# Maturing a nanobody against an anti-sigma factor antagonist

The target is an anti-sigma factor antagonist from Bacillaceae; the sequence shown may be a single domain of it.

Target sequence: MIKTIQEQDGWVKVQLEGDIYFEEASIIREQLIKYAESGCVYFDFDFSNVTSLDSSGLGVLTAIYKRAAEHNGQVKISNPQGPVKEIFEFTKLDGLFRVEEN

Starting nanobody, its residues numbered sequentially along the chain: QVQLQESGGGLVQPGGSLRLSCSASGSGFIILEAGWYRQALGKQRELVANISLLGITKYIDSVKGRFTISRDNAKNMVYLQMNSLKPEDTAVYFCNALALLYGPDLDMGNYWGQGTQVTVSS

Predicted complex (target, then binder):
């Protein structure tokens, strides 16, 4: 679920927590489309407290990535843990998203 | 462009076993989730079993303990081991997969096979 959303230094910084399944992904999509429609193309997702991610969660991330990339923006994923990190590695999305560990 | 092809269906006596295979082919994809559905004559297609990318499985109650879904990611194969088959398991079994497509644009697609007939009768 979304813990916080903040605009800082041209980035939309999104802290996520818990499991990101169908309901969570729907909420994230609705909230972030508003930022995207206002012209934001830089998104930083903090995954430090995300425990699990399914295909619905991946779907919302790929949708945001596609839009950001079309407008010369970027999607960054911070601190993916455990099975979520494995999902990014298996899907090779760590080559498309800028995945960082702090 | 992912194509799914089922195999392994057939006629079997009650109490028997069958192993269904689903082969995924195409270029530039990975299977995120896969499942087996079945459709008996005159009925709606129903979920039987599902398996996630990391191997988490789910089953409907009527097949728990009898059916096992598995996957081989390196071969793009999905399997359904069906044991202790009953006449009520008679149906066309369909493979379903949600795939991530790597291409000029990153995309997701939901794909179905053509189905394989399983008939359980004495």

Structures and binding effects alike are computer predictions here, not laboratory measurements.

## 1. M108H

M108 sits in CDR3, the third of the nanobody's variable loops. In the starting design its side chain lay against L58 and G59, on one of the target's helices. The mutation M108H replaced this flexible, greasy chain with a polar aromatic ring.

The modelled interface deteriorated sharply, and the current lead stayed as it was. No reliable placement of the candidate on the target emerged, so H108 has no contacts to describe. A likely reason is shape: a stiff ring cannot settle against L58 and G59 as a slim, unbranched chain can.

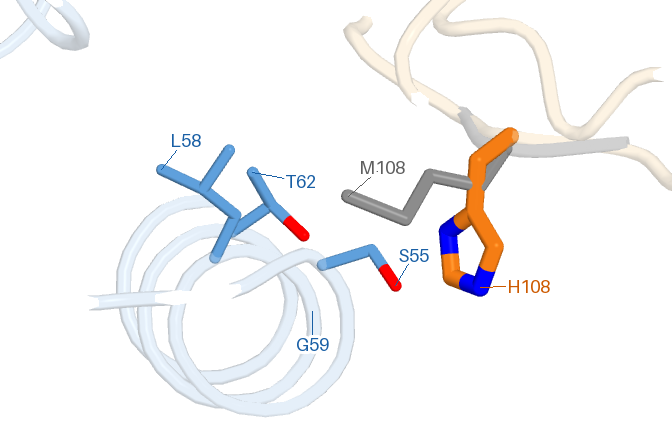
M108H laid onto the earlier design's pose, with the old side chain in gray, the new one in orange and target residues S55, L58, G59 and T62 in blue. Here and below, any dashes link polar atoms that lie close in one sampled model; the text goes by what most predictions agree on, which may be fewer bonds.

## 2. L106Y

L106, also in CDR3, nestled among the target's T62, L93 and L96, while its backbone hydrogen-bonded to the target's K66. L106Y introduced a larger aromatic side chain ending in a polar hydroxyl.

A predicted loss followed, plain but not drastic, and the lead was kept. Y106 still met L96 and now touched Y65, but its contacts with T62 and L93 were gone, as was the backbone hydrogen bond to K66. The binder's M108 also lost its hold on L58. Tyrosine is probably too big, or too polar at its tip, for the space leucine filled.

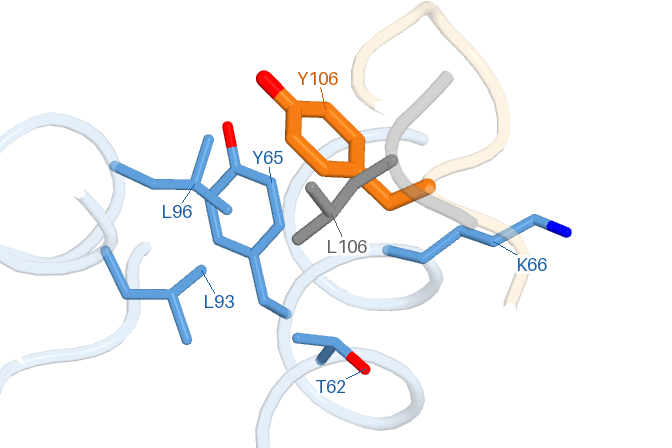
L106Y beside target residues T62, Y65, K66, L93 and L96.

## 3. L32Y/L106S

This candidate carried two mutations. L32, in CDR1, rested on the target's L58; L106 held its place among T62, L93 and L96. L32Y enlarged the first side chain and gave it a hydroxyl, while L106S cut the second down to a small polar one.

The modelled interface deteriorated severely, leaving the lead unchanged. Neither new residue could be placed with confidence. Serine offers little surface to the greasy target residues around position 106, which may have contributed, but the pair was tried together and the blame cannot be divided.

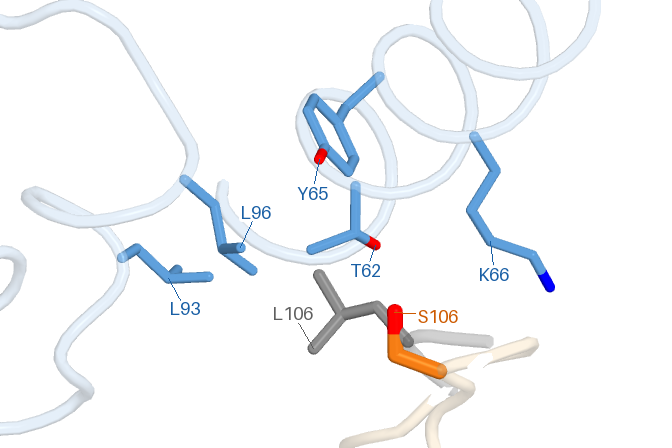
L106S laid onto the earlier design's pose, near target residues T62, Y65, K66, L93 and L96.

## 4. L32H

Here L32 was changed alone. Its leucine side chain, resting on the target's L58, gave way to histidine, which is polar and can carry a positive charge.

The result was a large predicted loss, and the current lead stood. The model found no dependable arrangement for H32, so its contacts are unknown. The simplest inference is that a polar ring is a poor substitute for a greasy chain facing L58.

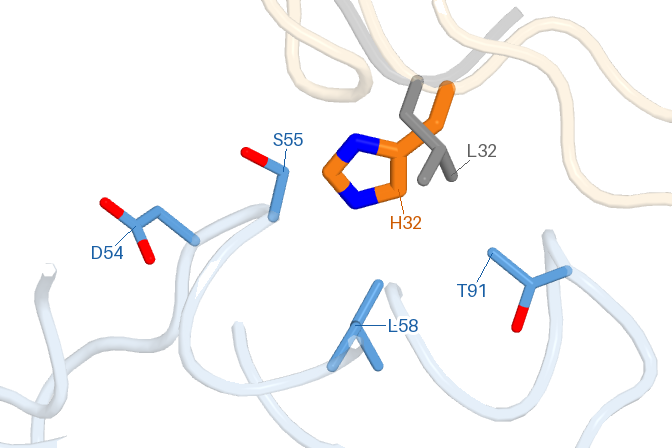
L32H near target residues D54, S55, L58 and T91.

## 5. E33S/L54G

E33 in CDR1 had a mixed role: it hydrogen-bonded to the target's S55 and lay against it, yet its negative charge sat close to that of the target's D54. L54 in CDR2 covered the target's P83, I87 and F90. E33S removed the charge and shortened the side chain; L54G removed a side chain altogether.

The modelled interface deteriorated by a wide margin, so neither mutation was carried forward. No trustworthy pose was available for S33 or G54. Glycine has no side chain with which to cover P83, I87 and F90, a probable part of the loss, although the share due to E33S remains unknown.

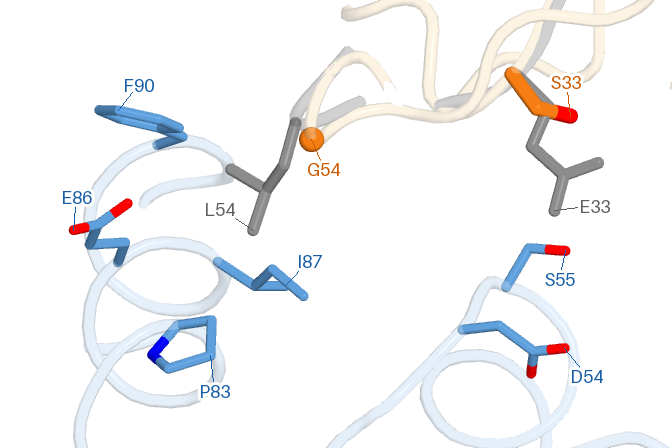
E33S and L54G laid onto the earlier design's pose, with target residues D54, S55, P83, E86, I87 and F90.

## 6. L53K

L53, the neighboring CDR2 residue, pressed against I87 and F90 of the target. L53K exchanged its greasy side chain for a long one with a positive charge at the end.

Again the predicted loss was large, and the lead did not change. The binding arrangement could not be modelled confidently, so where K53 would go is uncertain. Burying a charge against isoleucine and phenylalanine is costly, which would fit the outcome.

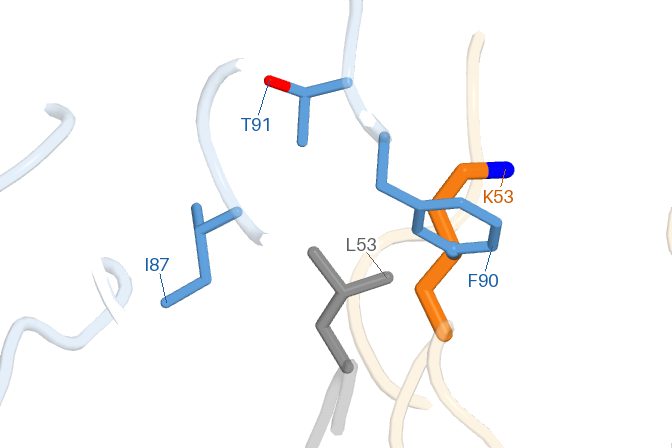
L53K near target residues I87, F90 and T91.

## 7. I30V/G109E

I30 in CDR1 made only slight contact with the target's F90 and T91. G109 in CDR3 had no lasting contact with the target. I30V trimmed a greasy side chain slightly, and G109E added a negatively charged one.

The modelled interface improved, and this candidate became the current lead, carrying both V30 and E109 forward. V30 now lay firmly against F90, perhaps because the smaller side chain fitted better there. E109 still had no steady contact with the target, so the contacts do not show what it contributed, and the gain belongs to the pair.

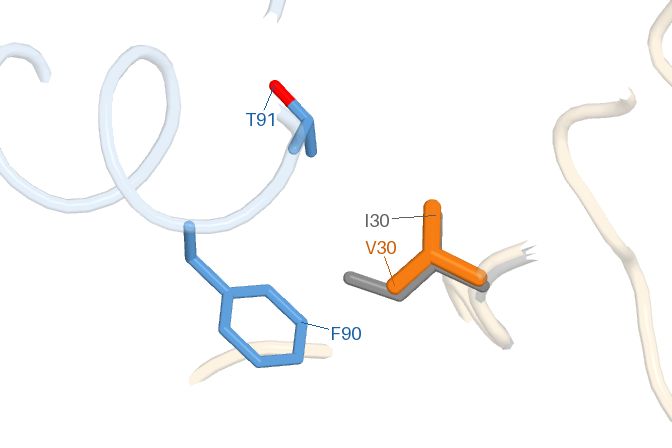
I30V near target residues F90 and T91.

## 8. I31M/L100I

Both mutations were made on the new lead. I31 in CDR1 only grazed the target's F90, while L100 in CDR3 lay on L93. I31M supplied a longer, more flexible chain; L100I kept the size of the side chain but moved its branch closer to the backbone.

The outcome was a plain predicted loss, and the lead was retained. M31 had no steady contact. I100 kept L93 and added T91, but the binder's L53 lost its contact with I87. That lost greasy contact may matter, though the two mutations cannot be told apart.

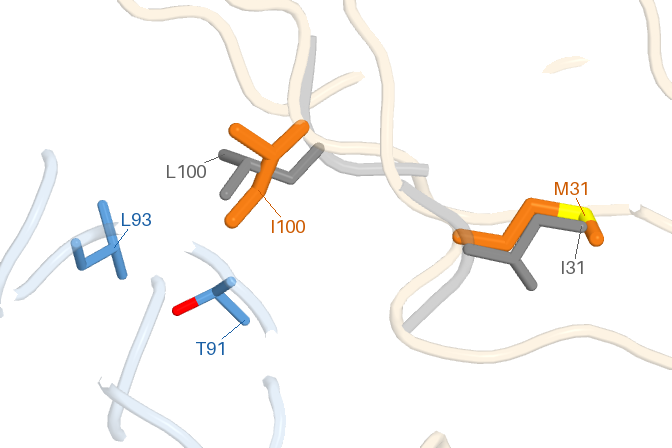
I31M and L100I near target residues T91 and L93.

## 9. L32P/M108I

In the current lead, L32 made light contact with the target's S55, L58 and T91, and M108 covered L58 and G59. L32P brought in a rigid residue that restricts the backbone; M108I swapped a flexible chain for a branched one.

The modelled interface deteriorated drastically, and the lead held its place. No credible pose could be assigned to P32 or I108. Proline's rigidity may have disturbed CDR1, but that is only one possibility, since M108I was present too.

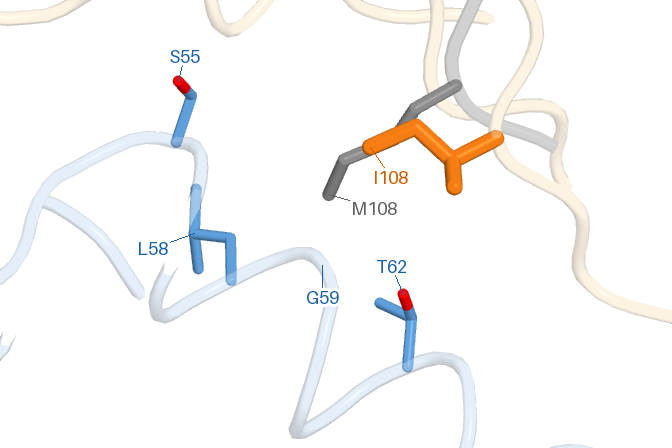
M108I near target residues S55, L58, G59 and T62.

## 10. E33N/L106Y

E33 still hydrogen-bonded to the target's S55 beside the like-charged D54. L106 now sat among T62, Y65, L93 and L96. E33N kept polarity but dropped the charge, and L106Y returned, this time on the current lead.

A plain predicted loss resulted, with no change of lead. N33 only skimmed S55, without the hydrogen bond, and Y106 kept just L96 of its four neighbors. The reduced greasy contact at position 106 is a plausible cause, in line with the earlier loss when L106Y was made alone. What E33N added is unclear.

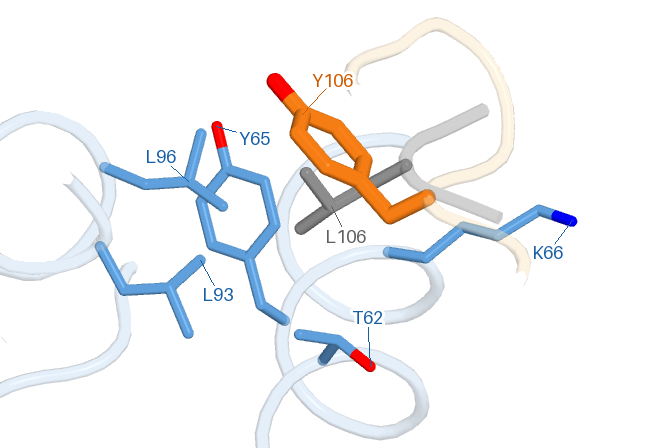
L106Y in the newer lead, near target residues T62, Y65, K66, L93 and L96.

## 11. L106W/D107E

L106 occupied the same group of four target residues, and its neighbor D107 formed a salt bridge with the target's K66. L106W installed the largest natural side chain, while D107E retained the negative charge on a longer chain.

The modelled interface deteriorated, though not severely, and the lead survived. W106 kept L93 and L96 but lost T62 and Y65. E107 barely reached K66, so the salt bridge was gone, although the binder's L32 gained contact with S55. Tryptophan may simply be too bulky; the lost charge pairing could equally have mattered.

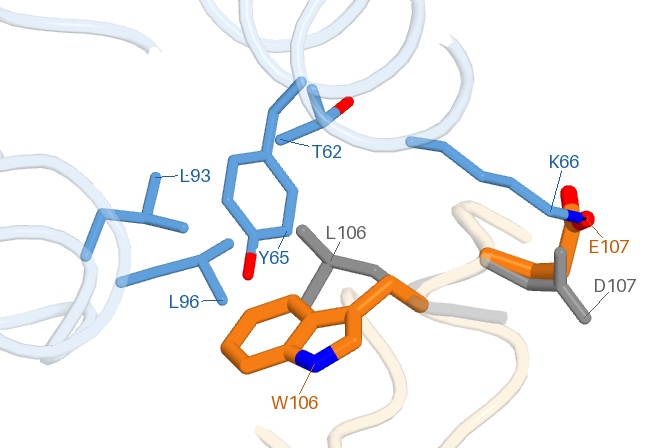
L106W and D107E near target residues T62, Y65, K66, L93 and L96.

## 12. L54V/L100I

L54 covered P83 and I87 of the target, and L100 lay against L93. L54V shortened the first side chain; L100I again moved a branch closer to the backbone.

This gave another plain predicted loss, and nothing was carried forward. V54 kept I87 but let go of P83, as a shorter side chain might. I100 still met L93. Elsewhere the binder's Y102 exchanged T91 for L96, L106 lost L93 but regained its backbone hydrogen bond to K66, and M108 left L58. Which mutation set off these shifts cannot be settled.

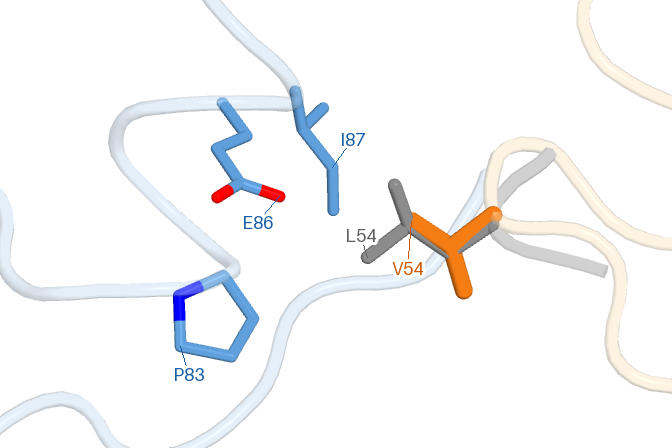
L54V near target residues P83, E86 and I87.

## 13. L106E

L106 was mutated alone once more. Its leucine, surrounded by the target's T62, Y65, L93 and L96, became a negatively charged glutamate.

The predicted loss was large, and the lead remained in place. The candidate had no convincing pose, so E106 cannot be assigned any contacts. A charge placed among mostly greasy neighbors is the likely problem, even with the positively charged K66 nearby.

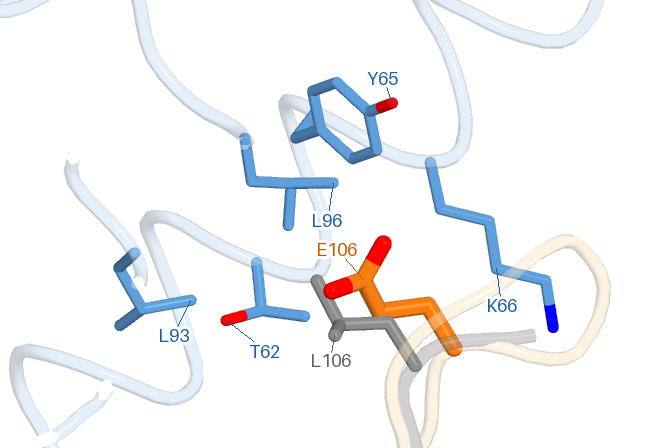
L106E near target residues T62, Y65, K66, L93 and L96.

## 14. V30I/L106I

V30 lay on the target's F90, and L106 kept its four neighbors. V30I restored the starting residue at that position, and L106I replaced leucine with its equally greasy isomer.

The modelled interface was essentially unchanged, so the current lead was not replaced. I30 touched both F90 and T91. I106 kept T62 and L96, gave up Y65 and L93, and gained contact with K66 along with a backbone hydrogen bond to it. Similar size and greasiness probably explain why so little changed overall, although opposing effects could also have cancelled.

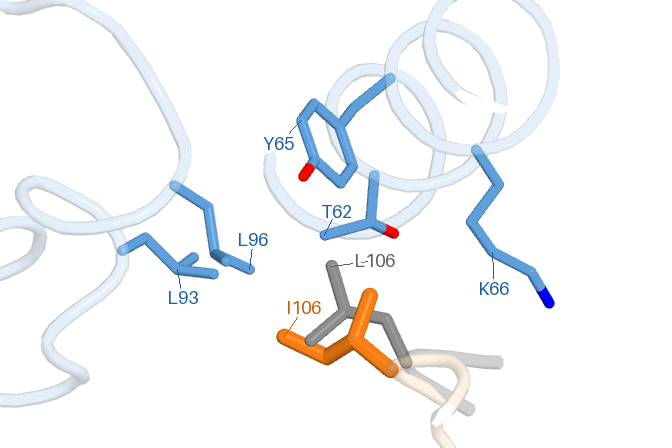
L106I near target residues T62, Y65, K66, L93 and L96.

## 15. L32F

L32, lightly touching the target's S55, L58 and T91, was replaced by phenylalanine: still greasy, but larger and aromatic.

The prediction was a plain loss, and the lead stayed. Yet F32 made more contact than leucine had, lying against D54, S55, L58 and T91. The costs appeared nearby: the binder's E33 lost its hydrogen bond to S55, and M108 moved from L58 to S55. D105 took over from D107 in the salt bridge to K66. The added bulk probably displaced neighbors that had been well placed.

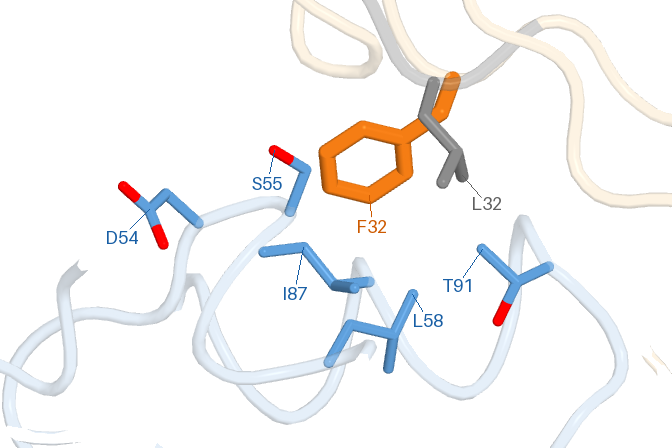
L32F near target residues D54, S55, L58, I87 and T91.

## 16. L32A

The same leucine was next cut back to alanine, which is greasy but very small.

The modelled interface deteriorated greatly, and the lead was unchanged. A32 had no steady contact with the target, and the binder's M108 lost G59. Alanine is probably too short to reach what leucine touched. Light as those leucine contacts looked, the model appeared to depend on them.

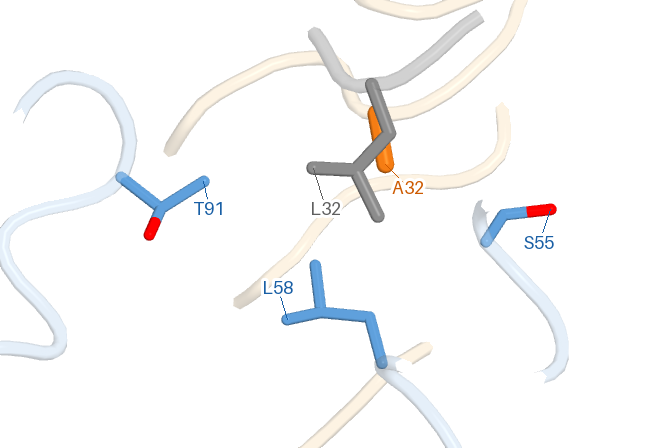
L32A near target residues S55, L58 and T91.

## 17. E33L/L54M

E33 offered its hydrogen bond to the target's S55 at the price of sitting near D54, and L54 covered P83 and I87. E33L replaced the charge with a greasy side chain; L54M substituted a longer, unbranched one.

There was a large predicted loss, and both mutations were dropped. L33 had no steady contact, and M54 kept I87 but not P83, while the binder's L32 gained S55. Leucine's side chain cannot hydrogen-bond, so relief from the like charge of D54 came with the loss of a polar contact. How much L54M contributed is unknown.

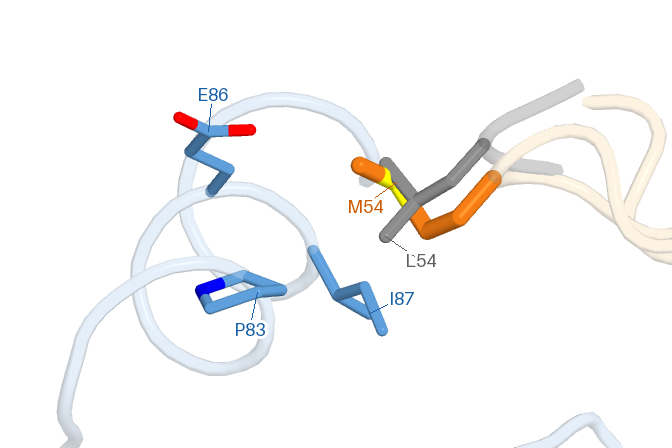
L54M near target residues P83, E86 and I87.

## 18. M108Q

M108 still lay on the target's L58 and G59. M108Q kept a flexible, unbranched chain of similar length but gave it a polar end capable of hydrogen bonding.

The modelled interface improved, and the candidate became the current lead, with Q108 joining V30 and E109. The side chain of Q108 hydrogen-bonded to the backbone of S55 and lay against that residue. The binder's L32 also settled on S55, and D105 replaced D107 as the salt-bridge partner of K66, although L106 lost L93. The new hydrogen bond is the most likely source of the gain.

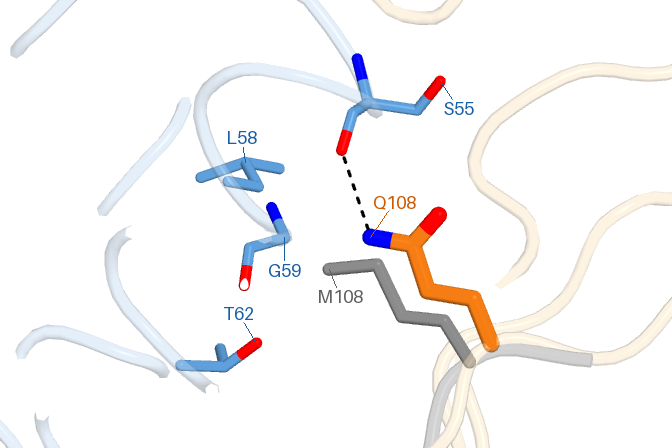
M108Q near target residues S55, L58, G59 and T62.

## 19. V30E/L106F

V30 now lay on the target's F90 and T91, and L106 on T62, Y65 and L96. V30E brought a negative charge to the first position, and L106F an aromatic ring to the second.

The modelled interface deteriorated heavily, and the lead kept its place. E30 only brushed F90, T91 and K92. F106 held all of its neighbors and added L93, but the salt bridge between the binder's D105 and K66 disappeared. A charge facing F90 is a plausible culprit, yet the two mutations were never separated.

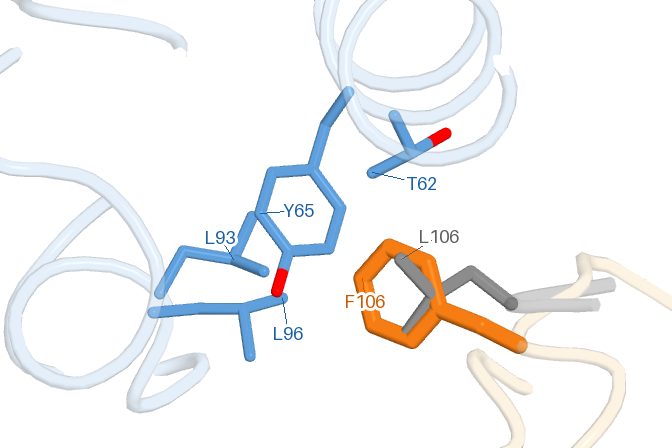
L106F near target residues T62, Y65, L93 and L96.

## The final design

The best design overall was the M108Q candidate, which differs from the start by I30V, M108Q and G109E. It was predicted to be far better than the starting design, with moderate confidence in its modelled interface.

Final nanobody sequence: QVQLQESGGGLVQPGGSLRLSCSASGSGFVILEAGWYRQALGKQRELVANISLLGITKYIDSVKGRFTISRDNAKNMVYLQMNSLKPEDTAVYFCNALALLYGPDLDQENYWGQGTQVTVSS

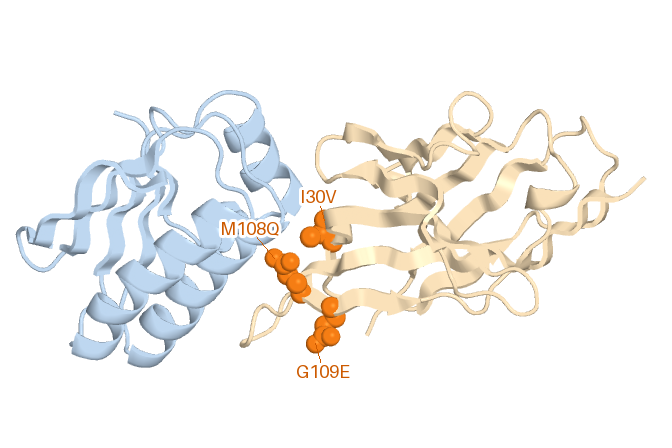
The whole final complex, with the target in pale blue, the binder in pale orange and the side chains that differ from the start as orange spheres.

## What this target wants from a binder

The predictions favor a greasy core with a few well-placed polar contacts around it. At binder position 106, facing the target's T62, Y65 and L96, they favor an aliphatic side chain the size of leucine. Isoleucine held level alongside V30I, tyrosine and glutamate lost ground on their own, and the serine, tryptophan and phenylalanine candidates also fared worse, though each carried a second mutation.

Position 32, near S55, L58 and T91, favors leucine: alanine, phenylalanine and histidine all lost when tested alone. In CDR2, L53 should stay greasy against I87 and F90, since lysine there brought a large predicted loss. Leucine at 54 covers P83 and I87; glycine, valine and methionine appeared only in losing pairs, so the case for it is less certain. The same caution applies to L100, which faces L93.

Position 108 favors a flexible chain that can hydrogen-bond, as glutamine does with the backbone of S55. Histidine did badly there, as did isoleucine alongside L32P. E33 also hydrogen-bonds to S55, and every candidate that replaced it lost, but never by that change alone. An acidic residue at 105 or 107 can pair with K66.

At position 30, a small greasy side chain suits F90, while glutamate belonged to a heavily losing pair. E109 arrived with a gain that its contacts do not explain. Above all, the predictions advise against placing charge among the greasy residues of the target, and against trading a side chain that fits for one that merely touches more.